The target is a thioredoxin from the Bacillaceae, a member of a well-known family of small redox proteins. The site lies where the edge of its beta sheet meets neighboring helices and loops, and the binder is an antibody Fv. Nothing here was measured in an experiment: every structure and every effect on binding is a computational prediction.

Target sequence: MIDLSKEDIARFISTEKTGLIYFYTPICGTCQMASKMLEVVAQLTPTIKIGKADLNYMPELAKQFEVISVPCLLIIKDGVIVEKVFAFHSVLFLQDKVNQHLL

Starting antibody: VH: QVQLQESGPGLVKPSETLSLTCTVSGGSVSSSSFYWGWIRQPPGKGLEWIGSINSGGSADYNPSLKSRVTISVDTSKNQFSLKMNSMTAADTAVYYCARLRQIIRLLSSGPPAGLFDYWGQGTLVTVSS VL: QSALTQPPSVSGAPGQRVAISCTGSSADTEGLDDVHWYQQLPRTAPKLLIYGGSNRASGVPDRFSGSQSGTSASLVITGLQPEDEADYFCQSVDLRLNAQVFGTGTKVTVL

Modelled complex:
Amino acid sequence: MIDLSKEDIARFISTEKTGLIYFYTPICGTCQMASKMLEVVAQLTPTIKIGKADLNYMPELAKQFEVISVPCLLIIKDGVIVEKVFAFHSVLFLQDKVNQHLL
Amino acid sequence: QVQLQESGPGLVKPSETLSLTCTVSGGSVSSSSFYWGWIRQPPGKGLEWIGSINSGGSADYNPSLKSRVTISVDTSKNQFSLKMNSMTAADTAVYYCARLRQIIRLLSSGPPAGLFDYWGQGTLVTVSS
Amino acid sequence: QSALTQPPSVSGAPGQRVAISCTGSSADTEGLDDVHWYQQLPRTAPKLLIYGGSNRASGVPDRFSGSQSGTSASLVITGLQPEDEADYFCQSVDLRLNAQVFGTGTKVTVL
Repeated sequence: MIDLSKEDIARFISTEKTGLIYFYTPICGTCQMASKMLEVVAQLTPTIKIGKADLNYMPELAKQFEVISVPCLLIIKDGVIVEKVFAFHSVLFLQDKVNQHLL
Repeated sequence: QVQLQESGPGLVKPSETLSLTCTVSGGSVSSSSFYWGWIRQPPGKGLEWIGSINSGGSADYNPSLKSRVTISVDTSKNQFSLKMNSMTAADTAVYYCARLRQIIRLLSSGPPAGLFDYWGQGTLVTVSS
Repeated sequence: QSALTQPPSVSGAPGQRVAISCTGSSADTEGLDDVHWYQQLPRTAPKLLIYGGSNRASGVPDRFSGSQSGTSASLVITGLQPEDEADYFCQSVDLRLNAQVFGTGTKVTVL
């Protein structure tokens, strides 16, 4: 997974428009497991862009995209937020979401 | 498959309050992935956005209507509602409920940028004495 | 209030190309946010046709295309067919009006 600054997210919006954005904070206890699951998804779906963003550096995006808790995964296709996921459950669950929306 | 269905009176007297409800099936108004909107269309005319609401009850309104409109969500019934005060003949229109999907954009303020992917069939509301 | 202007009508024979413009009605220099297009058949609800300026919604034939540049967006129908006779609306968010805004609407007539 690639670390995203706010500027990197702006570039994604203007260029890629399809992929996954994972929001976390360093003090989030469940985010360590969520990050590990997403690293596996990234290896299983190398054609899908997956980035991670620390909300401490971009708190205004929590309001704008209604990131009500972390971990939070935005699934984006053609610029549309097609789903927000807060409960990751398993690698299989996340893979099914990627297949449903992006593959 | 998400479906939206408007319900409410088809006739409202001048100066009275319109109350409409949209029932959602095949999906949930509690989902943080969507906004829920009301749009109207006077007969033979164009579409006008009235407002939209998120699952947490935060609403955005068309500023030209804001003083007399309230949108609310009832998660227990899987519904969202429109209340519009002080109806006049100019408010005669087909009223639609619709689901808004947000676009990933960096906006400084204002309602969420988005598109309406599912619409109800619409209900005609006539304001007449 | 609408900040998006469309021609009231356009027409074409079957097989021809028609184009519908959608432009900001104010002296706003910020340009348009992403524009979406809806088809409204007689006595039906609008249906999403194009989103994000150029992306077709599921099930929409590829004879429908959209483009957007600056303060203007365009919907193009090539190979016009009788079932394309409908009203077409653009829609965007307008930050100055703090509103979702729809275009004034265009009736497409198939001759």

Residues are numbered sequentially along each chain, not by an antibody convention. Antibody residues are labelled heavy-chain or light-chain, and all others belong to the target. At the start, the heavy-chain CDR-H3 loop runs alongside the target's Gly79 to Val82 and reaches toward Ile13 and Phe65. Each trial is compared with the working design, the best one found up to that point.

Q: What is the expected outcome of heavy-chain p.Ser32Asp, in CDR-H1?

A: Binding is likely much impaired. The serine's backbone hydrogen bonds to the target's Lys84. An aspartate might seem a natural partner for a lysine, but the variant cannot be placed reliably on the target. Perhaps a charge is awkward so near the target's hydrophobic Phe86. The serine stays.

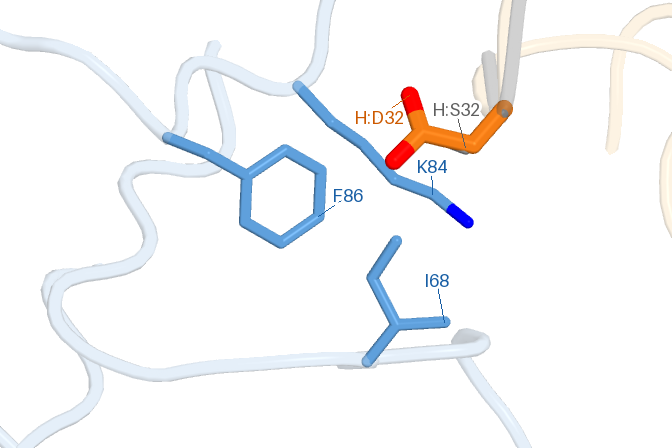
Heavy-chain p.Ser32Asp overlaid on the earlier pose, with the old side chain in gray, the new one in orange and the target's Ile68, Lys84 and Phe86 in blue. Here and below, any dashes link polar atoms that lie close in one sampled model; a bond that most other predictions lack is treated as absent in the text.

Q: If heavy-chain p.Gln102Asp went into CDR-H3, would the complex be more or less stable?

A: Far less stable, the prediction says. The glutamine hydrogen bonds to the backbone of the target's Gln64 and rests against Ile81, with which it also pairs backbone to backbone. No dependable pose emerges with aspartate, which is shorter, charged and unable to donate a side-chain hydrogen bond. It probably cannot do the same job, and the glutamine stays.

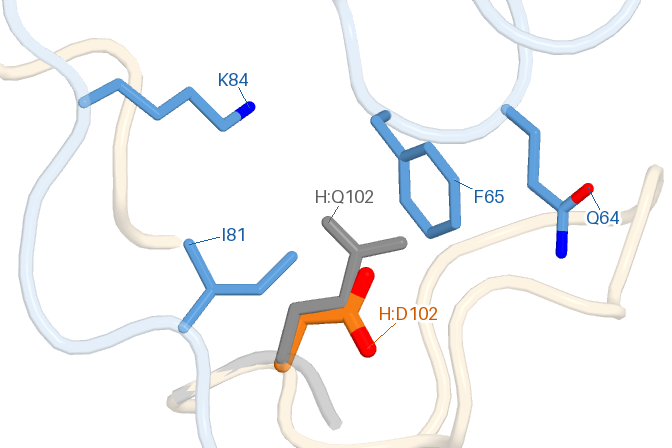
Heavy-chain p.Gln102Asp overlaid on the earlier pose, near the target's Gln64, Phe65, Ile81 and Lys84.

Q: With heavy-chain p.Arg105Lys in CDR-H3, would the antibody hold the target more firmly?

A: No, it is predicted to hold less firmly. The arginine bonds to the target's Gln64 through its backbone, which lysine could do too, and the positive charge is preserved. Yet the variant's placement is uncertain. The contacts do not explain this loss, and the arginine is kept.

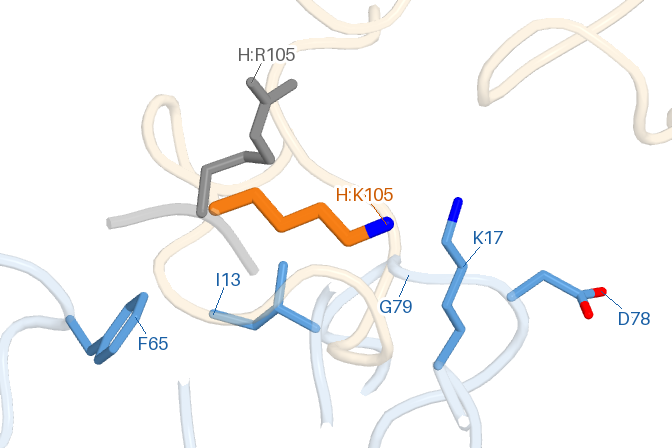
Heavy-chain p.Arg105Lys overlaid on the earlier pose, near the target's Ile13, Lys17, Phe65, Asp78 and Gly79.

Q: Does light-chain p.Tyr51Asn, in the framework, make a poorer binder than the working design?

A: Yes, a much poorer one in the model. The tyrosine hydrogen bonds to the target's Asp78 and lies against both Asp78 and Val80. The asparagine variant has no convincing pose, plausibly because a small amide cannot fill the space of a ring. The tyrosine remains.

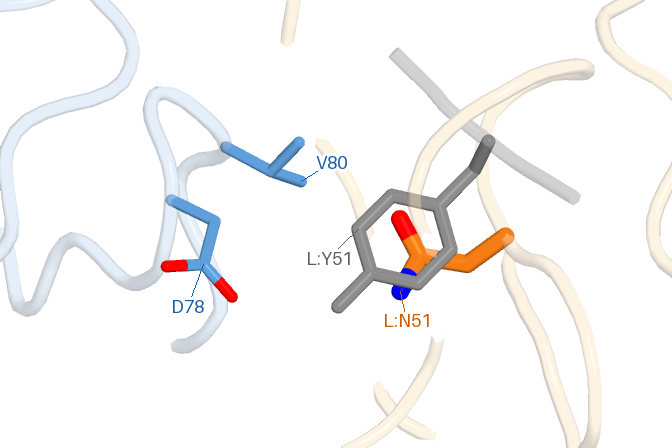
Light-chain p.Tyr51Asn beside the target's Asp78 and Val80.

Q: What's the likely effect of heavy-chain p.Leu106Tyr, in CDR-H3?

A: Likely a large loss in binding. The leucine nestles among the target's Ala10, Ile13, Leu61 and Phe65, a hydrophobic patch formed by helices. With tyrosine, the model finds no trustworthy arrangement. A long, rigid ring with a polar tip may simply not fit, so the leucine stays.

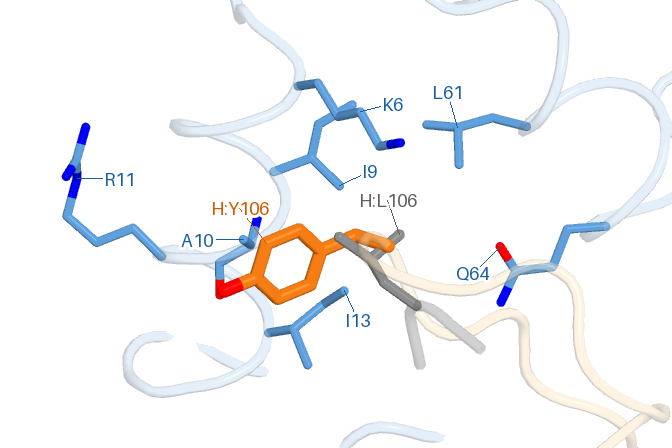
Heavy-chain p.Leu106Tyr overlaid on the earlier pose, among target residues including Ala10, Ile13, Leu61 and Gln64.

Q: True or false: heavy-chain p.Ser32Pro, in CDR-H1, binds less tightly than the working design.

A: False; it is predicted to bind more tightly. Proline keeps the serine's backbone hydrogen bond to the target's Lys84 and adds contact with Phe86. Elsewhere, heavy-chain Ile103 now meets the target's Val80. A small nonpolar ring plausibly suits an aromatic neighbor better than aspartate did, and it may also steady the loop. Heavy-chain Pro32 joins the working design.

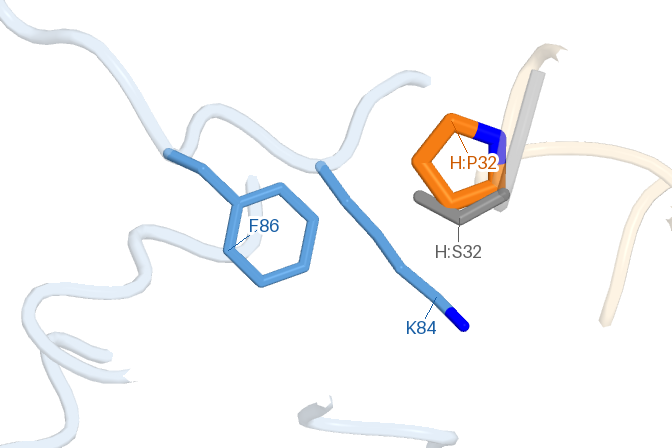
Heavy-chain p.Ser32Pro beside the target's Lys84 and Phe86.

Q: How is heavy-chain p.Ile103Met, in CDR-H3, expected to compare with the working design?

A: Binding is likely improved. Isoleucine and methionine both lie against the target's Gly79 and Val80, so the contacts alone do not account for the gain. The flexible, unbranched methionine may settle more comfortably over that surface. The substitution is carried forward.

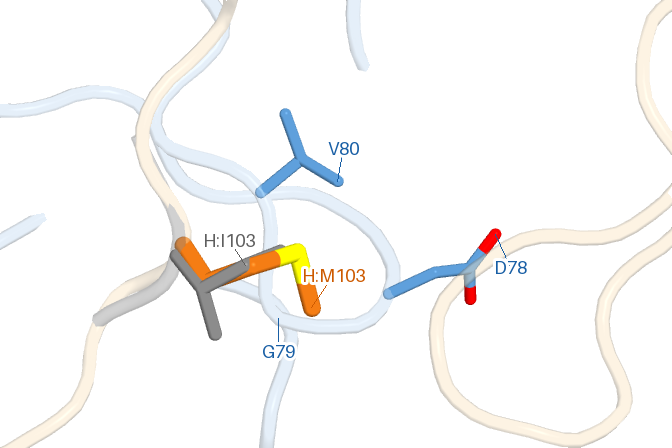
Heavy-chain p.Ile103Met beside the target's Asp78, Gly79 and Val80.

Q: If the framework took light-chain p.Tyr51Arg, would the complex gain or lose stability?

A: It is predicted to lose a great deal. Arginine forms a salt bridge with the target's Asp78, but gives up the tyrosine's close fit against Asp78 and Val80. Together with the asparagine result, this suggests that a ring is worth more here than a polar partner for the aspartate. The tyrosine is retained.

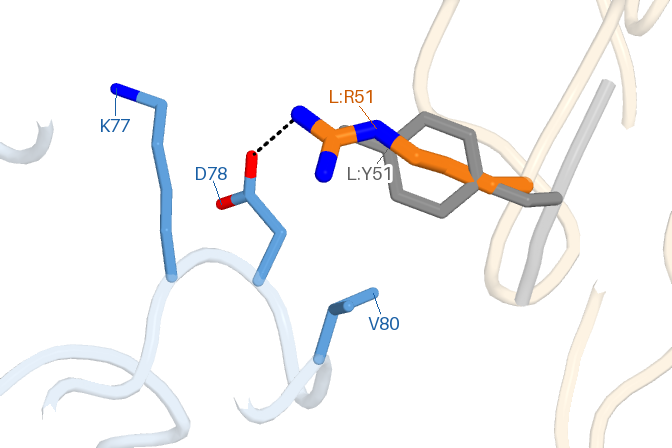
Light-chain p.Tyr51Arg near the target's Lys77, Asp78 and Val80.

Q: Would heavy-chain p.Arg101Ser, in CDR-H3, give a firmer grip?

A: No, the modelled grip is far weaker. The arginine lies along the target's Val80 and hydrogen bonds to the backbone of Val82, using both its greasy stem and its polar tip. Serine is probably too short for either role, and the variant cannot be positioned with confidence. The arginine stays.

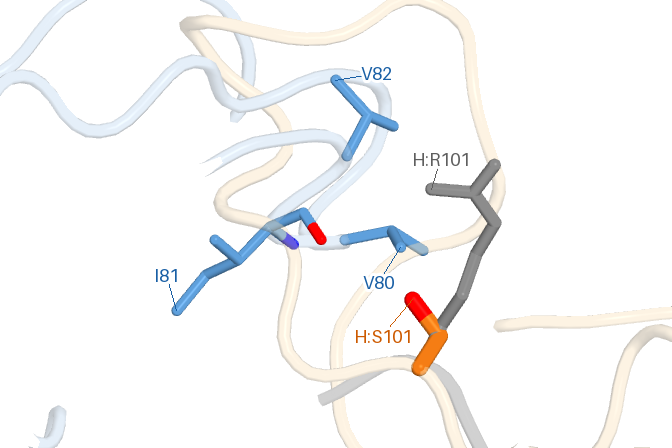
Heavy-chain p.Arg101Ser overlaid on the earlier pose, along the target's Val80, Ile81 and Val82.

Q: Is a variant with both heavy-chain p.Asn54Ser, in CDR-H2, and heavy-chain p.Ile104Leu, in CDR-H3, a poorer binder?

A: No, it is predicted to be a better one. Serine keeps the asparagine's hydrogen bond to the target's Glu66 but no longer presses against it, and heavy-chain Tyr35 loses its own bond to Glu66. Leucine keeps the isoleucine's backbone bond to the target's Gly79 and its hydrophobic neighbors Ile13, Phe65, Ile76 and Ile81, while trading its packing against Gly79 for Phe12.

The leucine may fill this pocket better, but neither substitution is tested alone, so the credit cannot be divided. Both enter the working design.

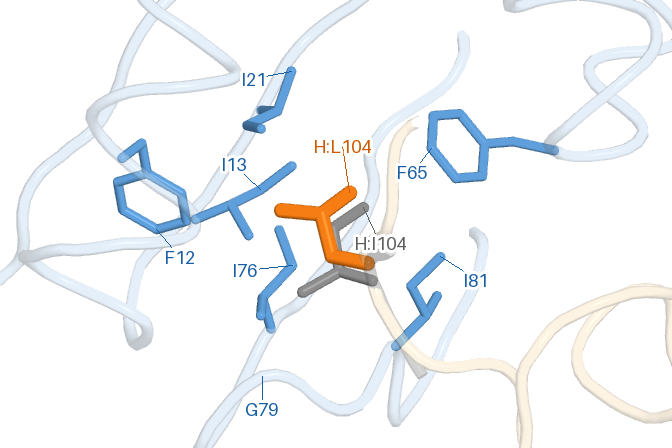
Heavy-chain p.Ile104Leu among the target's Phe12, Ile13, Ile21, Phe65, Ile76, Gly79 and Ile81.

Q: What is likely to follow from pairing heavy-chain p.Leu106Arg with heavy-chain p.Leu115Ile, both in CDR-H3?

A: Likely a large loss in binding. Heavy-chain Leu106 sat in the target's helical patch and heavy-chain Leu115 touched its Val80, but neither replacement keeps a lasting contact. The antibody shifts, and the backbones of heavy-chain Arg105 and Leu107 lose their bonds to the target's Gln64. A charge in a hydrophobic patch is the natural suspect, though the isoleucine may contribute. Neither is kept.

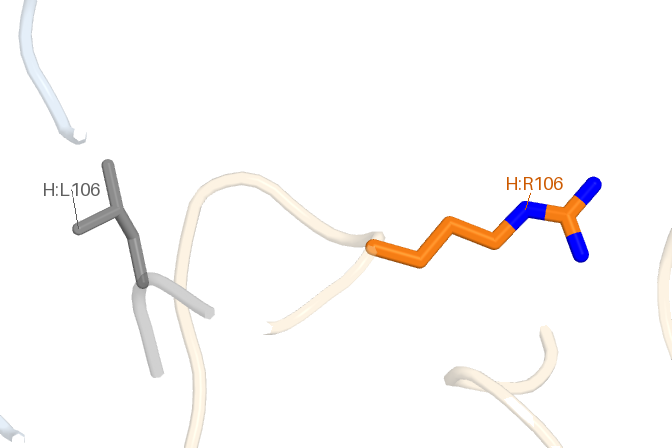
Heavy-chain p.Leu106Arg, with the old antibody overlaid on the new pose and no target residue near enough to draw.

Q: True or false: light-chain p.Tyr51His, in the framework, loosens binding.

A: False; predicted binding is roughly equal. Histidine only grazes the target's Asp78 and Val80 and lacks the tyrosine's hydrogen bond, so the contacts would suggest a loss. Unlike asparagine and arginine, however, it is a flat aromatic ring, which may be what this position needs. With no gain on offer, the working design keeps tyrosine.

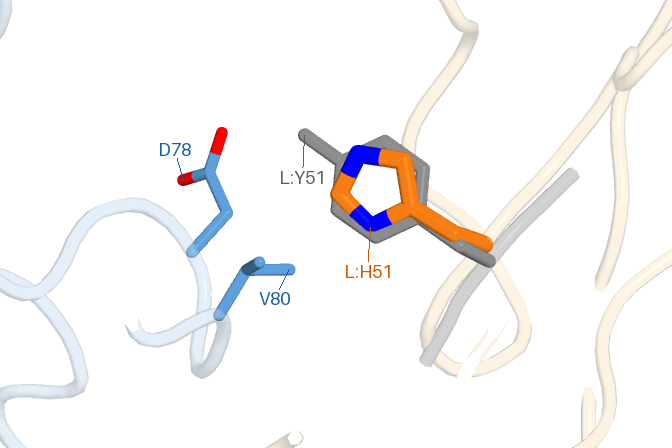
Light-chain p.Tyr51His beside the target's Asp78 and Val80.

Q: What outcome is expected from heavy-chain p.Leu106Val, in CDR-H3, together with light-chain p.Asn55Arg, in CDR-L2?

A: Binding is likely impaired. The arginine keeps the asparagine's contact with the target's Asp78 and adds a salt bridge. The shorter valine still reaches the target's Leu61 but loses Ala10, Ile13 and Phe65, and heavy-chain Arg105 loses its backbone bond to Gln64. An underfilled patch may outweigh the new charge pair, although the two effects cannot be separated. Both substitutions are dropped.

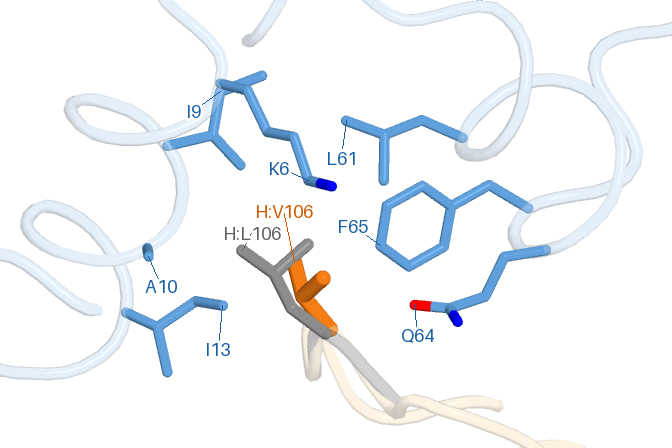
Heavy-chain p.Leu106Val among target residues including Ala10, Ile13, Leu61 and Phe65.

Q: With heavy-chain p.Gln102Phe in CDR-H3, would the complex be more or less stable?

A: Less stable, by prediction. The backbone pairing with the target's Ile81 survives, but the glutamine's bond to Gln64 goes, as does its fit against Phe65 and Ile81. Heavy-chain Arg101 swaps its hydrogen bond to the target's Val82 for simple contact, light-chain Asn55 leaves Asp78, and heavy-chain Tyr35 gains a bond to Lys84. Like the aspartate result, this points to a need for a slender hydrogen-bond donor. The glutamine stays.

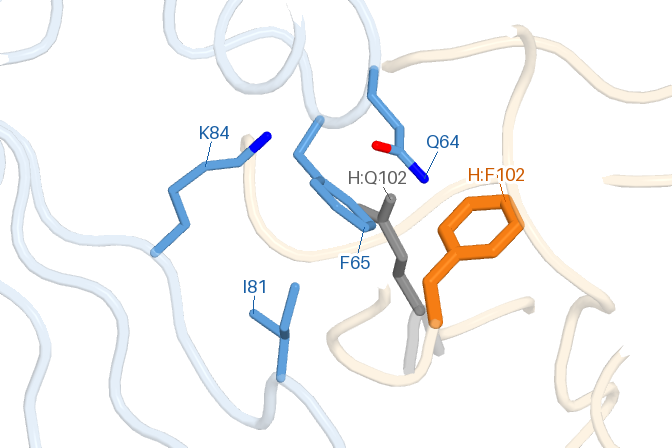
Heavy-chain p.Gln102Phe near the target's Gln64, Phe65, Ile81 and Lys84.

Q: Would heavy-chain p.Leu115Asp, in CDR-H3, make the antibody hold on more firmly?

A: No, less firmly in the model. The leucine rests against the target's Val80, which aspartate hardly reaches, and heavy-chain Arg101 loses its bond to the backbone of Val82. A negative charge here may be unwelcome beside the valine, or may distract the arginine. The leucine is retained.

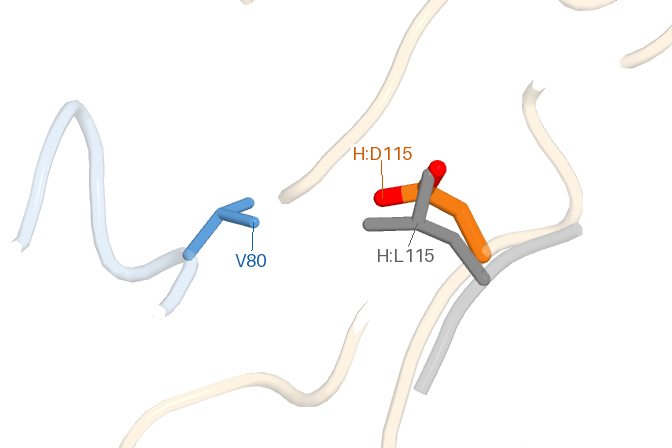
Heavy-chain p.Leu115Asp near the target's Val80.

Q: Is heavy-chain p.Leu100Phe, in CDR-H3, a poorer binder than the working design?

A: No, it is expected to bind better. Neither leucine nor phenylalanine makes persistent contact with the target. In fact, heavy-chain Arg105 loses its backbone bond to the target's Gln64, and heavy-chain Leu115 leaves Val80. The contacts do not explain the gain, though the larger ring might support the loop from within the antibody. The substitution is kept.

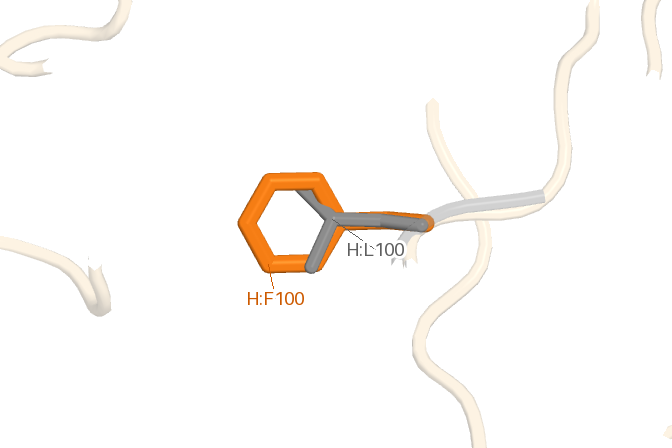
Heavy-chain p.Leu100Phe, with no target residue near enough to draw.

That last variant is the best design overall, predicted to bind far better than the start and with a confidently modelled interface. It carries heavy-chain p.Ser32Pro, p.Asn54Ser, p.Leu100Phe, p.Ile103Met and p.Ile104Leu, and its light chain is unchanged.

Final antibody: VH: QVQLQESGPGLVKPSETLSLTCTVSGGSVSSPSFYWGWIRQPPGKGLEWIGSISSGGSADYNPSLKSRVTISVDTSKNQFSLKMNSMTAADTAVYYCARFRQMLRLLSSGPPAGLFDYWGQGTLVTVSS VL: QSALTQPPSVSGAPGQRVAISCTGSSADTEGLDDVHWYQQLPRTAPKLLIYGGSNRASGVPDRFSGSQSGTSASLVITGLQPEDEADYFCQSVDLRLNAQVFGTGTKVTVL

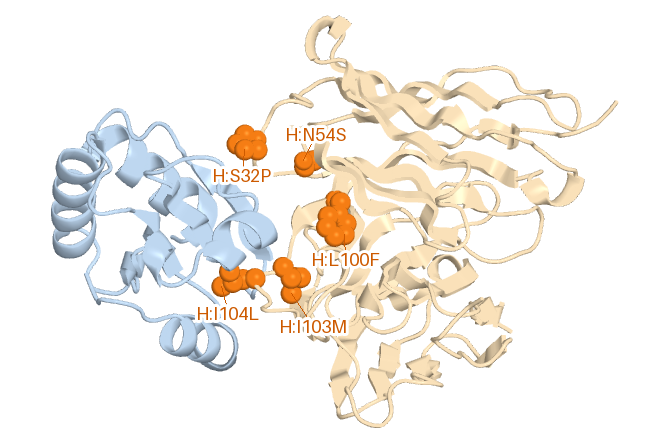
The whole final complex, with the target in pale blue, the antibody in pale orange and the side chains that differ from the start as orange spheres.

So what does this thioredoxin want from a binder? The predictions favor a CDR-H3 that pairs its backbone with the target's Gly79 and Ile81 and fills the adjacent hydrophobic surface with medium-sized aliphatic side chains. Heavy-chain Leu104 takes the pocket around the target's Phe12, Ile13, Phe65, Ile76 and Ile81, heavy-chain Leu106 takes the patch toward Ala10 and Leu61, and heavy-chain Met103 covers Gly79 and Val80. Long hydrogen-bond donors, heavy-chain Arg101 and Gln102, reach the target's backbone at Val82 and Gln64.

Around that core, the predictions favor proline at heavy-chain 32 against the target's Phe86, and an aromatic ring at light-chain 51 near its Asp78 and Val80. Heavy-chain Ser33 and Ser54 supply hydrogen bonds to the target's Lys84 and Glu66. Heavy-chain Phe100 and Arg105 are also preferred, for reasons the contacts leave open.

The predictions argue against aspartate at heavy-chain 32, 102 or 115, shortening heavy-chain Arg101, and bulky rings at heavy-chain 102 or 106. They also discourage giving up a snug fit for a charge pair: both variants that gain a salt bridge to the target's Asp78 lose packing, and both are predicted to bind less well.